The target is the LysM peptidoglycan-binding domain-containing protein from Veillonella montpellierensis.

Target sequence: MIPTEQPTTTYEYVVQPGDTLWSIAYKNVGEQKDVRREIYDIKFDNNINEHMRDIHPGDVLILKKPINQPRH

Starting antibody Fv: VH: EVKLEESGGGLVQPGGSMKLSCAASGFTFSDYIMNWVRQSPEKGLEWVAEINPKADDYAIYYAESVKERFTILRDDSKSSVYLQMNSLRAEDTGIYYCSRLRSNRSTYSPIAMDVWGAGTTVTVSS VL: DIQMTQSPTSLSASVGETVTITCRTSENVRNVLTWYQQKQGKSPQVLVYNANILEDGVPSRFSGSGSGTQYSLKINSLQPEDFGTYYCQHLFQYPDTFGGGTKLEIK

In silico complex, binder last:
Amino acid sequence: MIPTEQPTTTYEYVVQPGDTLWSIAYKNVGEQKDVRREIYDIKFDNNINEHMRDIHPGDVLILKKPINQPRH
Amino acid sequence: EVKLEESGGGLVQPGGSMKLSCAASGFTFSDYIMNWVRQSPEKGLEWVAEINPKADDYAIYYAESVKERFTILRDDSKSSVYLQMNSLRAEDTGIYYCSRLRSNRSTYSPIAMDVWGAGTTVTVSS
Amino acid sequence: DIQMTQSPTSLSASVGETVTITCRTSENVRNVLTWYQQKQGKSPQVLVYNANILEDGVPSRFSGSGSGTQYSLKINSLQPEDFGTYYCQHLFQYPDTFGGGTKLEIK
Repeated sequence: MIPTEQPTTTYEYVVQPGDTLWSIAYKNVGEQKDVRREIYDIKFDNNINEHMRDIHPGDVLILKKPINQPRH
Repeated sequence: EVKLEESGGGLVQPGGSMKLSCAASGFTFSDYIMNWVRQSPEKGLEWVAEINPKADDYAIYYAESVKERFTILRDDSKSSVYLQMNSLRAEDTGIYYCSRLRSNRSTYSPIAMDVWGAGTTVTVSS
Repeated sequence: DIQMTQSPTSLSASVGETVTITCRTSENVRNVLTWYQQKQGKSPQVLVYNANILEDGVPSRFSGSGSGTQYSLKINSLQPEDFGTYYCQHLFQYPDTFGGGTKLEIK
């Protein structure tokens, strides 16, 4: 058995004042995942698209945090 | 008029250093993601480096081929972005463009490099 | 890294013809794909973004299509000013990679 995908845990995140999707994505994945790809995944998971309004403090986002498993 | 103007190119020996500058005008520079892209006959267009605005903590990304040799910098007060190039190699030869990345501001989705300078030529040769 | 393969590498066509240029990606880029035109001695200019949205000011004879791993740029009724080199680029993840280019020449 050799894991070939990065496992994640799912949780709810409450948007804080000053957050952007970029800052939320970077805090969630750091360097474990490409931040642009993470932003697209957050948008998909939360039904955000170019027609939706900006995120606001108090909004609840569903995030998937990588469980650290370093295989390359 | 939205404009980007590169400068600082020229001839340099392998192992040498060079600093490129890009002056921006006609838009709110501090809001935009800025990039360097180079072009050569052998490799075509090749992304080099990106620097994000203050709102994204000035995050910086490099192509693997230039990582640890090149440094991208911005000075919002001068509406300028720079590329410090060290340990230059023959394969770094090309035309270096500065470009502005237009993105969807509400969703932070990149759209297009919608403004480019005319480029500055870097030749690495002995 | 996501590889970008453009075809054809070069193309000869006459004014008035319709041509199609293809870009294949090594993985799904979810339509985060931009087409550029570069005329000789000039820097690239945006034609189409998000795979199929025409940039303001670009003639309607240009159109983009595709999804997943295969994208196309179509130029109807070629004009003298359309000759040059065309590039695709994805902006889906770092590094942003460009296709190898398609040189469109007058026949």

Every structure and effect described here is a computed prediction, and none comes from measurement.

## Design 1: H:Arg105→Gly

The edit H:Arg105→Gly, in CDR-H3, is predicted to strengthen binding greatly. (H: and L: mark the heavy and light chains, each numbered sequentially; target residues have no prefix.) The arginine has no stable partner, and the glycine only grazes Asp54. The gain appears next door, where H:Ser106 now rests against Thr20 and uses its backbone to hydrogen-bond with Asp54 and the Leu21 backbone. Removing the long side chain probably lets the loop settle against the target. This design becomes the baseline.

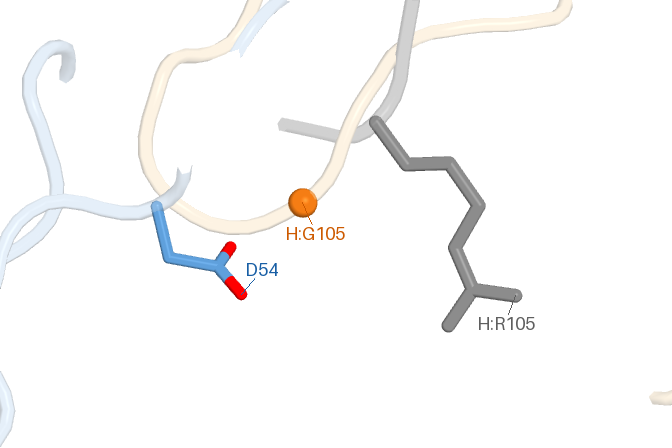
H:Arg105→Gly beside target Asp54, with the old side chain in gray, the new residue in orange and the target in blue. In every panel, a dashed line is a polar contact in that particular model; some don't hold up in repeat predictions, and the text doesn't count them.

## Design 2: H:Ser109→Thr

Further along CDR-H3, H:Ser109→Thr is predicted to be strongly deleterious. Threonine keeps the serine's contact with Tyr40 and hydrogen bond to Lys43, and adds packing against Lys43. However, H:Ser106 loses Thr20, while H:Thr107 loses its Asp54 contact and its hydrogen bond to the Arg53 backbone. The extra methyl group seems to fit only by displacing the neighbouring stretch of loop. Serine stays.

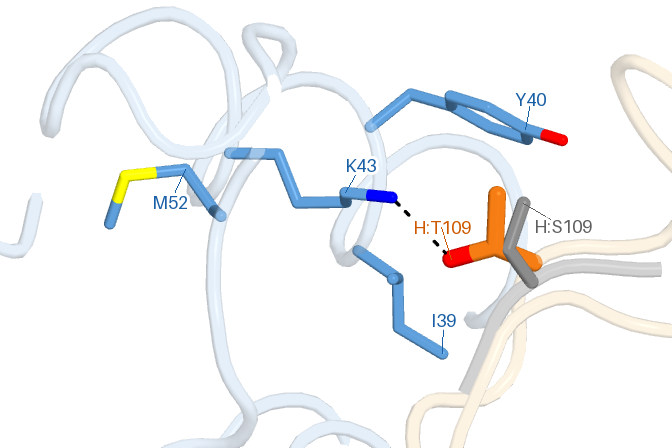
H:Ser109→Thr among target Ile39, Tyr40, Lys43 and Met52.

## Design 3: H:Asn52→Met

In CDR-H2, H:Asn52→Met is predicted to be neutral. The asparagine makes no lasting contact, whereas methionine reaches Trp22, a natural partner for a flexible nonpolar side chain. H:Ser106 meanwhile loses its contact with Thr20, and the gain and loss may cancel. The edit is not kept.

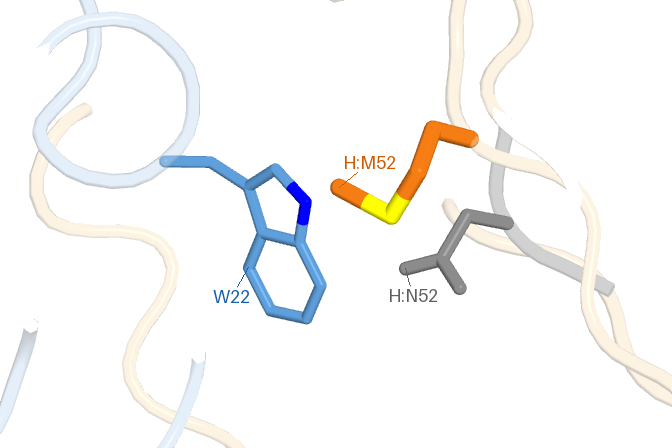
H:Asn52→Met next to target Trp22.

## Design 4: H:Thr107→Ser

The CDR-H3 edit H:Thr107→Ser is predicted to weaken binding. Threonine nestles among Leu21, Ile48, Arg53 and Asp54 and hydrogen-bonds to the Arg53 backbone. Serine preserves that bond and adds one from its own backbone to Lys43, but the packing disappears. The threonine methyl appears to fill a partly hydrophobic recess, and the baseline retains it.

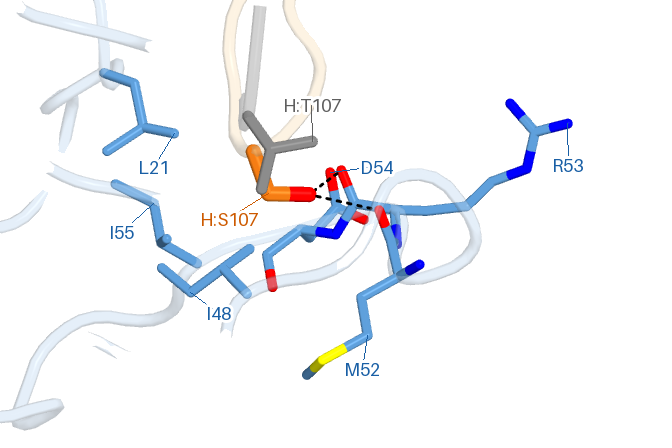
H:Thr107→Ser with target Leu21, Ile48 and Met52 through Ile55.

## Design 5: H:Ser106→Asn

Predicted binding is essentially unchanged by H:Ser106→Asn. The serine touches Thr20 and hydrogen-bonds to Asp54 and to the backbones of Leu21 and Ile55. Asparagine keeps the links to those backbones and lies against Thr20, Asp54 and Ile55, though it no longer hydrogen-bonds to Asp54. Nearby, H:Thr107 trades a bond to Arg53 for one to Lys43, and H:Tyr108 engages Arg36 as H:Pro110 releases it. Another compact polar residue thus seems acceptable, but the baseline keeps serine.

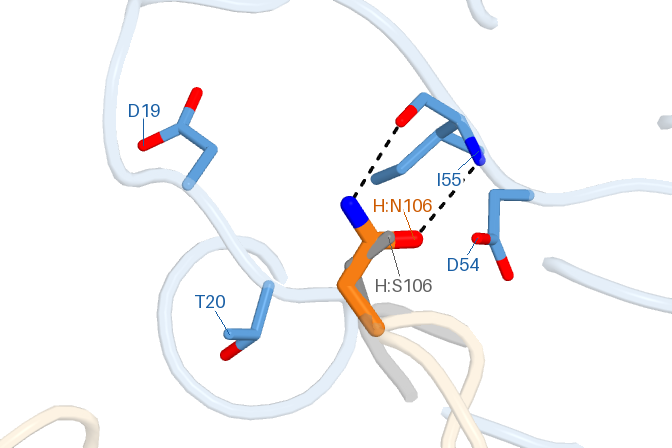
H:Ser106→Asn with target Asp19, Thr20, Asp54 and Ile55.

## Design 6: H:Ser106→Leu

At the same position, H:Ser106→Leu is predicted to be deleterious. Leucine merely leans on Asp54, giving up the Thr20 contact and the hydrogen bonds to Leu21, Asp54 and Ile55. H:Thr107 also loses its bond to the Arg53 backbone. A hydrocarbon side chain cannot replace the hydroxyl's bonding, and its bulk probably holds the loop backbone away as well. The edit is discarded.

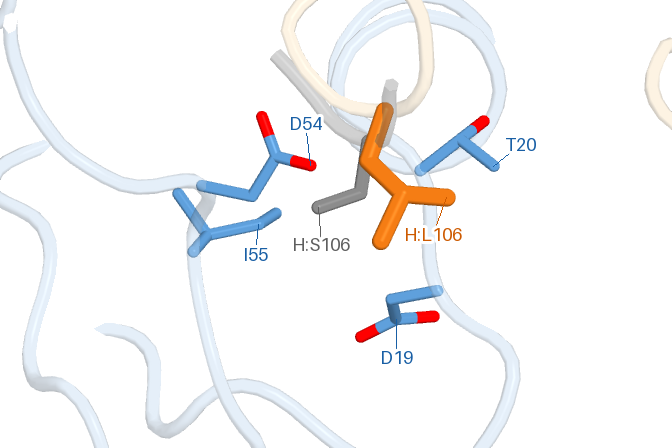
H:Ser106→Leu near target Asp19, Thr20, Asp54 and Ile55.

## Design 7: H:Ser106→His

H:Ser106→His is predicted to weaken binding. As with leucine, the serine's network gives way to a simple contact with Asp54, and H:Thr107 lets go of the Arg53 backbone. Histidine can form hydrogen bonds, so polarity alone appears insufficient; the ring is probably too large or rigid to place them. The baseline stands.

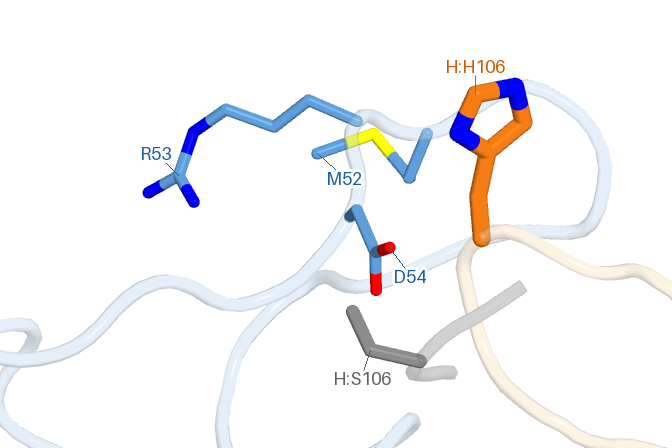
H:Ser106→His with target Met52, Arg53 and Asp54, the old binder overlaid on the new pose.

## Design 8: L:Tyr94→Phe

In CDR-L3, L:Tyr94→Phe is predicted to be deleterious. Phenylalanine maintains the backbone hydrogen bond to Asp34 and the contact with Arg36 but no longer reaches Val35. A new hydrogen bond from H:Tyr61 to Trp22 does not compensate. The tyrosine hydroxyl may help position the ring, although it shows no bond of its own to the target. Tyrosine is retained.

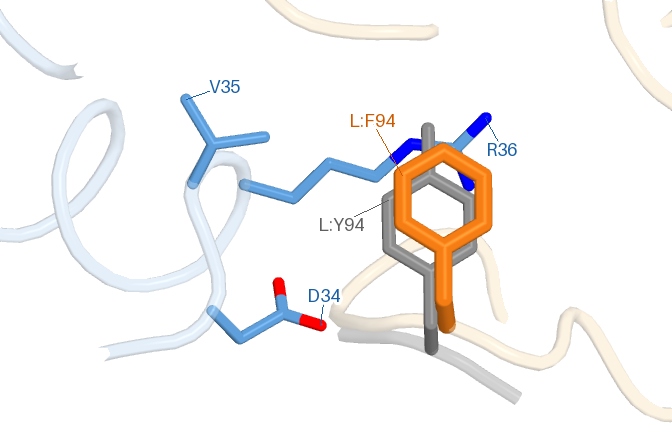
L:Tyr94→Phe beside target Asp34, Val35 and Arg36.

## Design 9: H:Ser106→Arg

Back in CDR-H3, H:Ser106→Arg is predicted to weaken binding and is not adopted. Arginine preserves the backbone pairing with Leu21 and lies against Asp54, but loses the Thr20 contact and the hydrogen bonds to Asp54 and Ile55. Bonds gained from H:Tyr61 to Trp22 and from the L:Leu91 backbone to Arg36 do not make up for this. Serine and asparagine both bond to the Ile55 backbone, while leucine, histidine and arginine do not, which suggests that this bond matters.

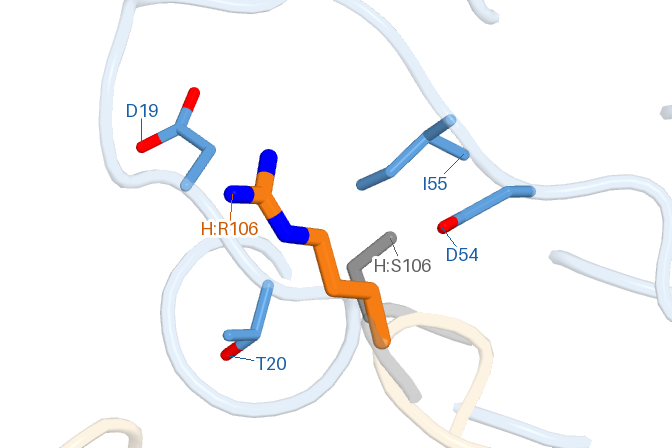
H:Ser106→Arg with target Asp19, Thr20, Asp54 and Ile55.

## Design 10: H:Tyr108→Leu

The predicted effect of H:Tyr108→Leu is deleterious. In this baseline the tyrosine lies against Trp22 and Ile39, whereas leucine only brushes Met52 and Arg53. The loss spreads to H:Ser106, which parts from Thr20 and from the Leu21 and Ile55 backbones. A broad aromatic ring may both cover the target surface and brace CDR-H3. The baseline is unchanged.

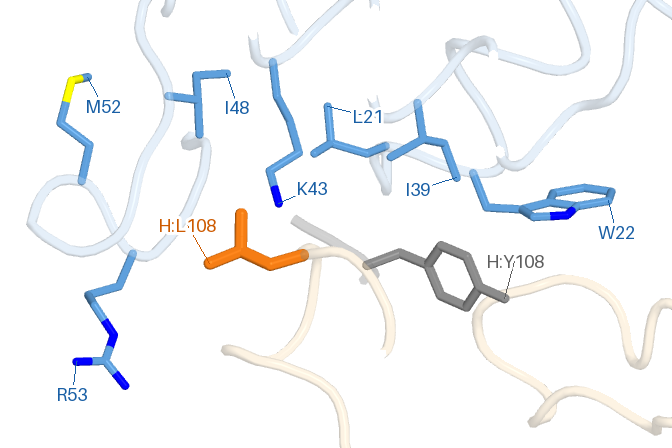
H:Tyr108→Leu among target residues including Trp22, Ile39, Met52 and Arg53.

## Design 11: H:Asp56→Asn

The CDR-H2 edit H:Asp56→Asn is predicted to be beneficial. Both residues rest on Trp22, but asparagine also hydrogen-bonds to Thr20. Its amide can donate a hydrogen bond, unlike a carboxylate, and is probably less costly to shield from water beside the indole ring. Elsewhere H:Ser109 gains packing against Lys43, while H:Ser106 loses Thr20, H:Thr107 loses its bond to the Arg53 backbone and H:Tyr108 leaves Trp22. Despite these losses, the design becomes the baseline, with H:Asn56 joining H:Gly105.

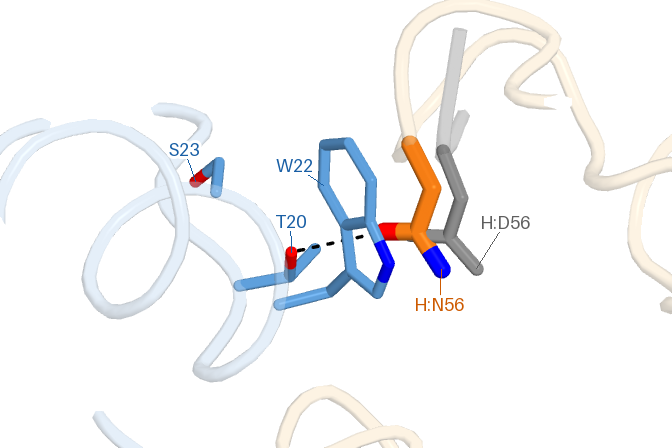
H:Asp56→Asn with target Thr20, Trp22 and Ser23.

## Design 12: H:Gly105→Pro

H:Gly105→Pro is predicted to weaken binding. Neither residue makes more than glancing contact with the target, but with proline the H:Ser106 backbone loses its hydrogen bond to Asp54. Glycine outperforms both arginine and proline here, suggesting that the position serves to give the loop room and backbone freedom. Glycine stays.

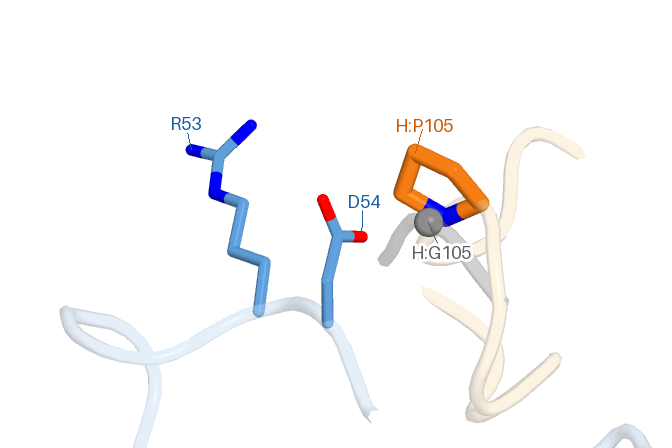
H:Gly105→Pro near target Arg53 and Asp54.

## Design 13: L:Tyr94→Arg

With L:Tyr94→Arg, binding is predicted to weaken sharply. Arginine keeps the backbone bond to Asp34 and the contact with Arg36, and even forms a salt bridge with Asp34. It also brings a positive charge close to Arg36, the residue that H:Glu50 and L:Asp96 pair with. Repulsion, together with loss of the aromatic ring, probably outweighs the new bridge. The edit is rejected.

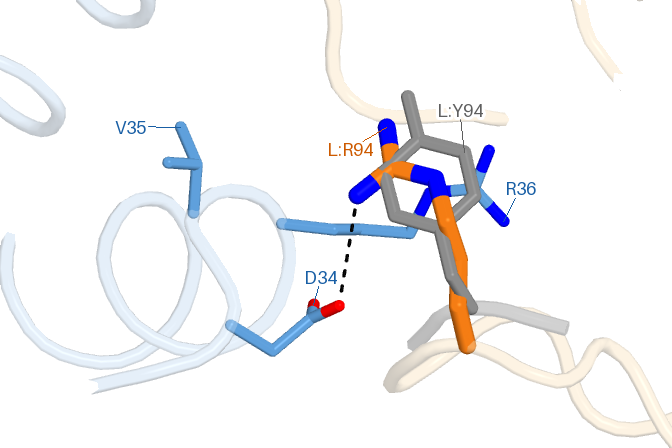
L:Tyr94→Arg beside target Asp34, Val35 and Arg36.

## Design 14: L:Tyr94→His

The edit L:Tyr94→His is predicted to be deleterious. Histidine retains the tyrosine's backbone bond to Asp34 and contact with Arg36, and adds packing and a side-chain hydrogen bond with Asp34. These contacts do not explain the decline, though a smaller, more polar ring may cover Arg36 less well. The baseline keeps tyrosine.

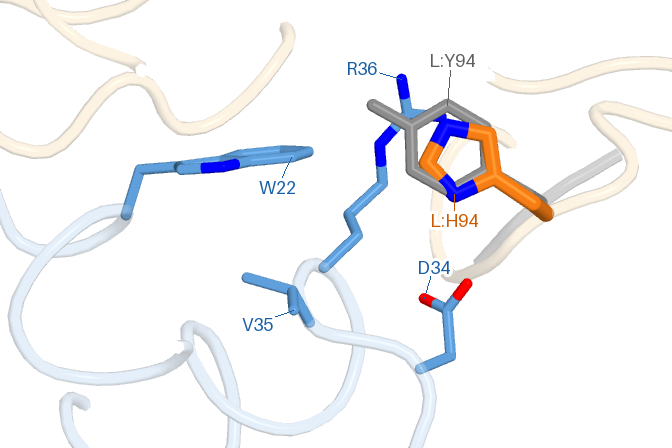
L:Tyr94→His with target Trp22, Asp34, Val35 and Arg36.

## Design 15: L:Phe92→Ile

Also in CDR-L3, L:Phe92→Ile is predicted to be neutral. Isoleucine sits against Arg37 and Tyr40 as phenylalanine does, and H:Thr107 gains a backbone-to-backbone bond with Arg53. Nonpolar bulk seems sufficient at this position, with or without a ring. The edit is not carried forward.

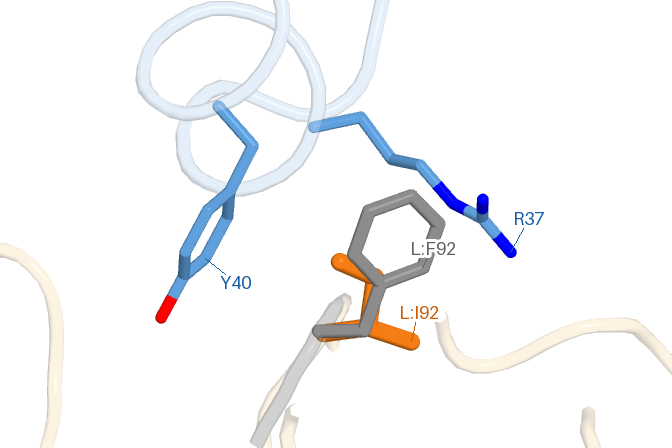
L:Phe92→Ile next to target Arg37 and Tyr40.

## Design 16: H:Tyr108→Phe

In CDR-H3, H:Tyr108→Phe is predicted to strengthen binding. The tyrosine of the current baseline rests on Thr20, and phenylalanine does the same. The differences lie elsewhere: H:Thr107 pairs its backbone with that of Arg53, the L:Leu91 backbone bonds to Arg36, and H:Ser109 loses its packing against Lys43. Unlike leucine, phenylalanine preserves the ring, and it sheds a hydroxyl that may be costly to bury without a partner. This design becomes the baseline.

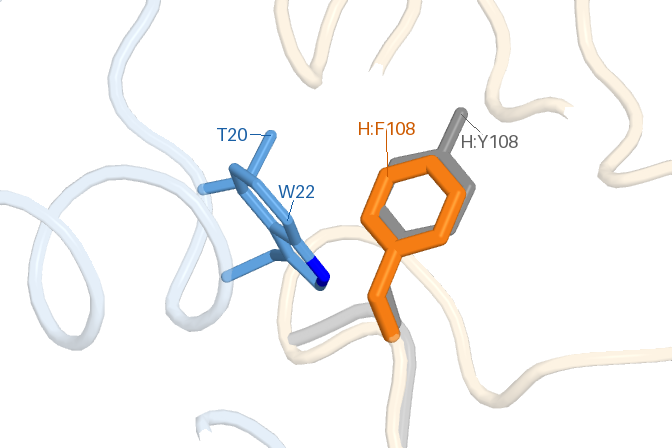
H:Tyr108→Phe with target Thr20 and Trp22.

## Design 17: L:Tyr94→Trp

L:Tyr94→Trp is predicted to be strongly deleterious. Tryptophan keeps the backbone bond to Asp34 and the contacts with Val35 and Arg36, and extends onto Asp34, while H:Tyr61 gains a hydrogen bond to Trp22. Nothing in these contacts accounts for so large a loss, although the bigger ring may crowd the site. Tyrosine remains.

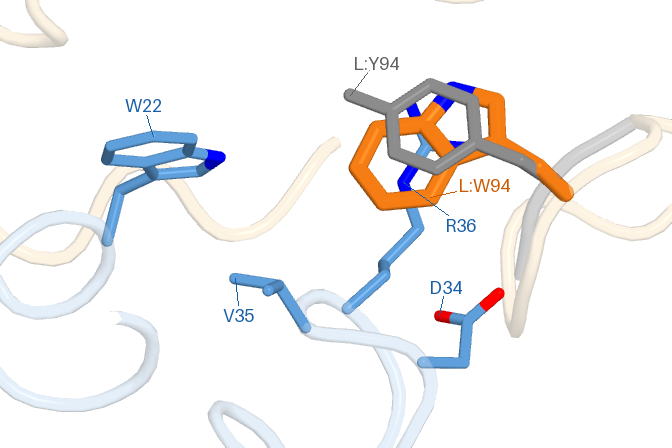
L:Tyr94→Trp with target Trp22, Asp34, Val35 and Arg36.

## The resulting binder

The best overall is design 16, which carries H:Asp56→Asn/H:Arg105→Gly/H:Tyr108→Phe. It is predicted to bind far more strongly than the starting antibody, and its interface is modelled with confidence.

Final sequence: VH: EVKLEESGGGLVQPGGSMKLSCAASGFTFSDYIMNWVRQSPEKGLEWVAEINPKANDYAIYYAESVKERFTILRDDSKSSVYLQMNSLRAEDTGIYYCSRLRSNGSTFSPIAMDVWGAGTTVTVSS VL: DIQMTQSPTSLSASVGETVTITCRTSENVRNVLTWYQQKQGKSPQVLVYNANILEDGVPSRFSGSGSGTQYSLKINSLQPEDFGTYYCQHLFQYPDTFGGGTKLEIK

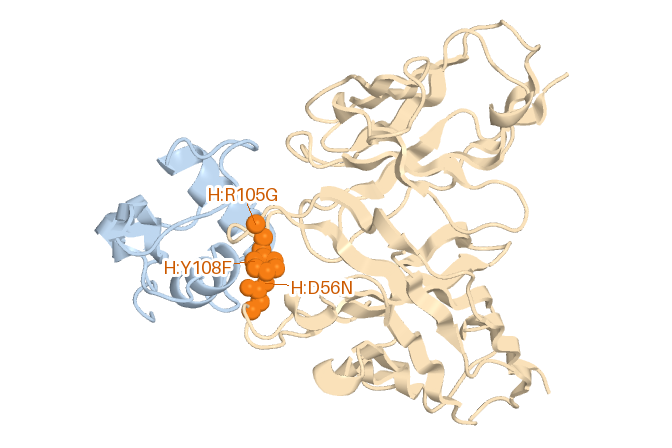
The whole final complex, with the target in pale blue, the binder in pale orange and the edited residues H:Asn56, H:Gly105 and H:Phe108 as orange spheres.

## What the target asks of a binder

The predictions favor a CDR-H3 that lies close enough to hydrogen-bond with the target backbone at Leu21, Arg53 and Ile55. That fit is best served by glycine at H:105, a compact polar serine or asparagine at H:106, threonine at H:107, an aromatic ring at H:108, preferably phenylalanine, and serine at H:109 beside Tyr40 and Lys43. In CDR-H2, a neutral amide at H:56 suits Thr20 and Trp22 better than a carboxylate.

On the target's charged surface, the model pairs Arg36 with H:Glu50 and L:Asp96, Arg37 with L:Glu27, and Asp41 with L:Arg30, although no edit tests these salt bridges directly. Among them, L:94 prefers tyrosine to every alternative tried, while L:92 accepts either phenylalanine or isoleucine.

The predictions disfavor arginine or proline at H:105, bulky residues at H:106, leucine at H:108, and positive charge or a larger ring at L:94. Even a methyl group matters, whether removed from H:Thr107 or added to H:Ser109. Extra contacts at an edited residue are an unreliable guide to predicted affinity, so each edit is best judged together with its effect on the surrounding loop.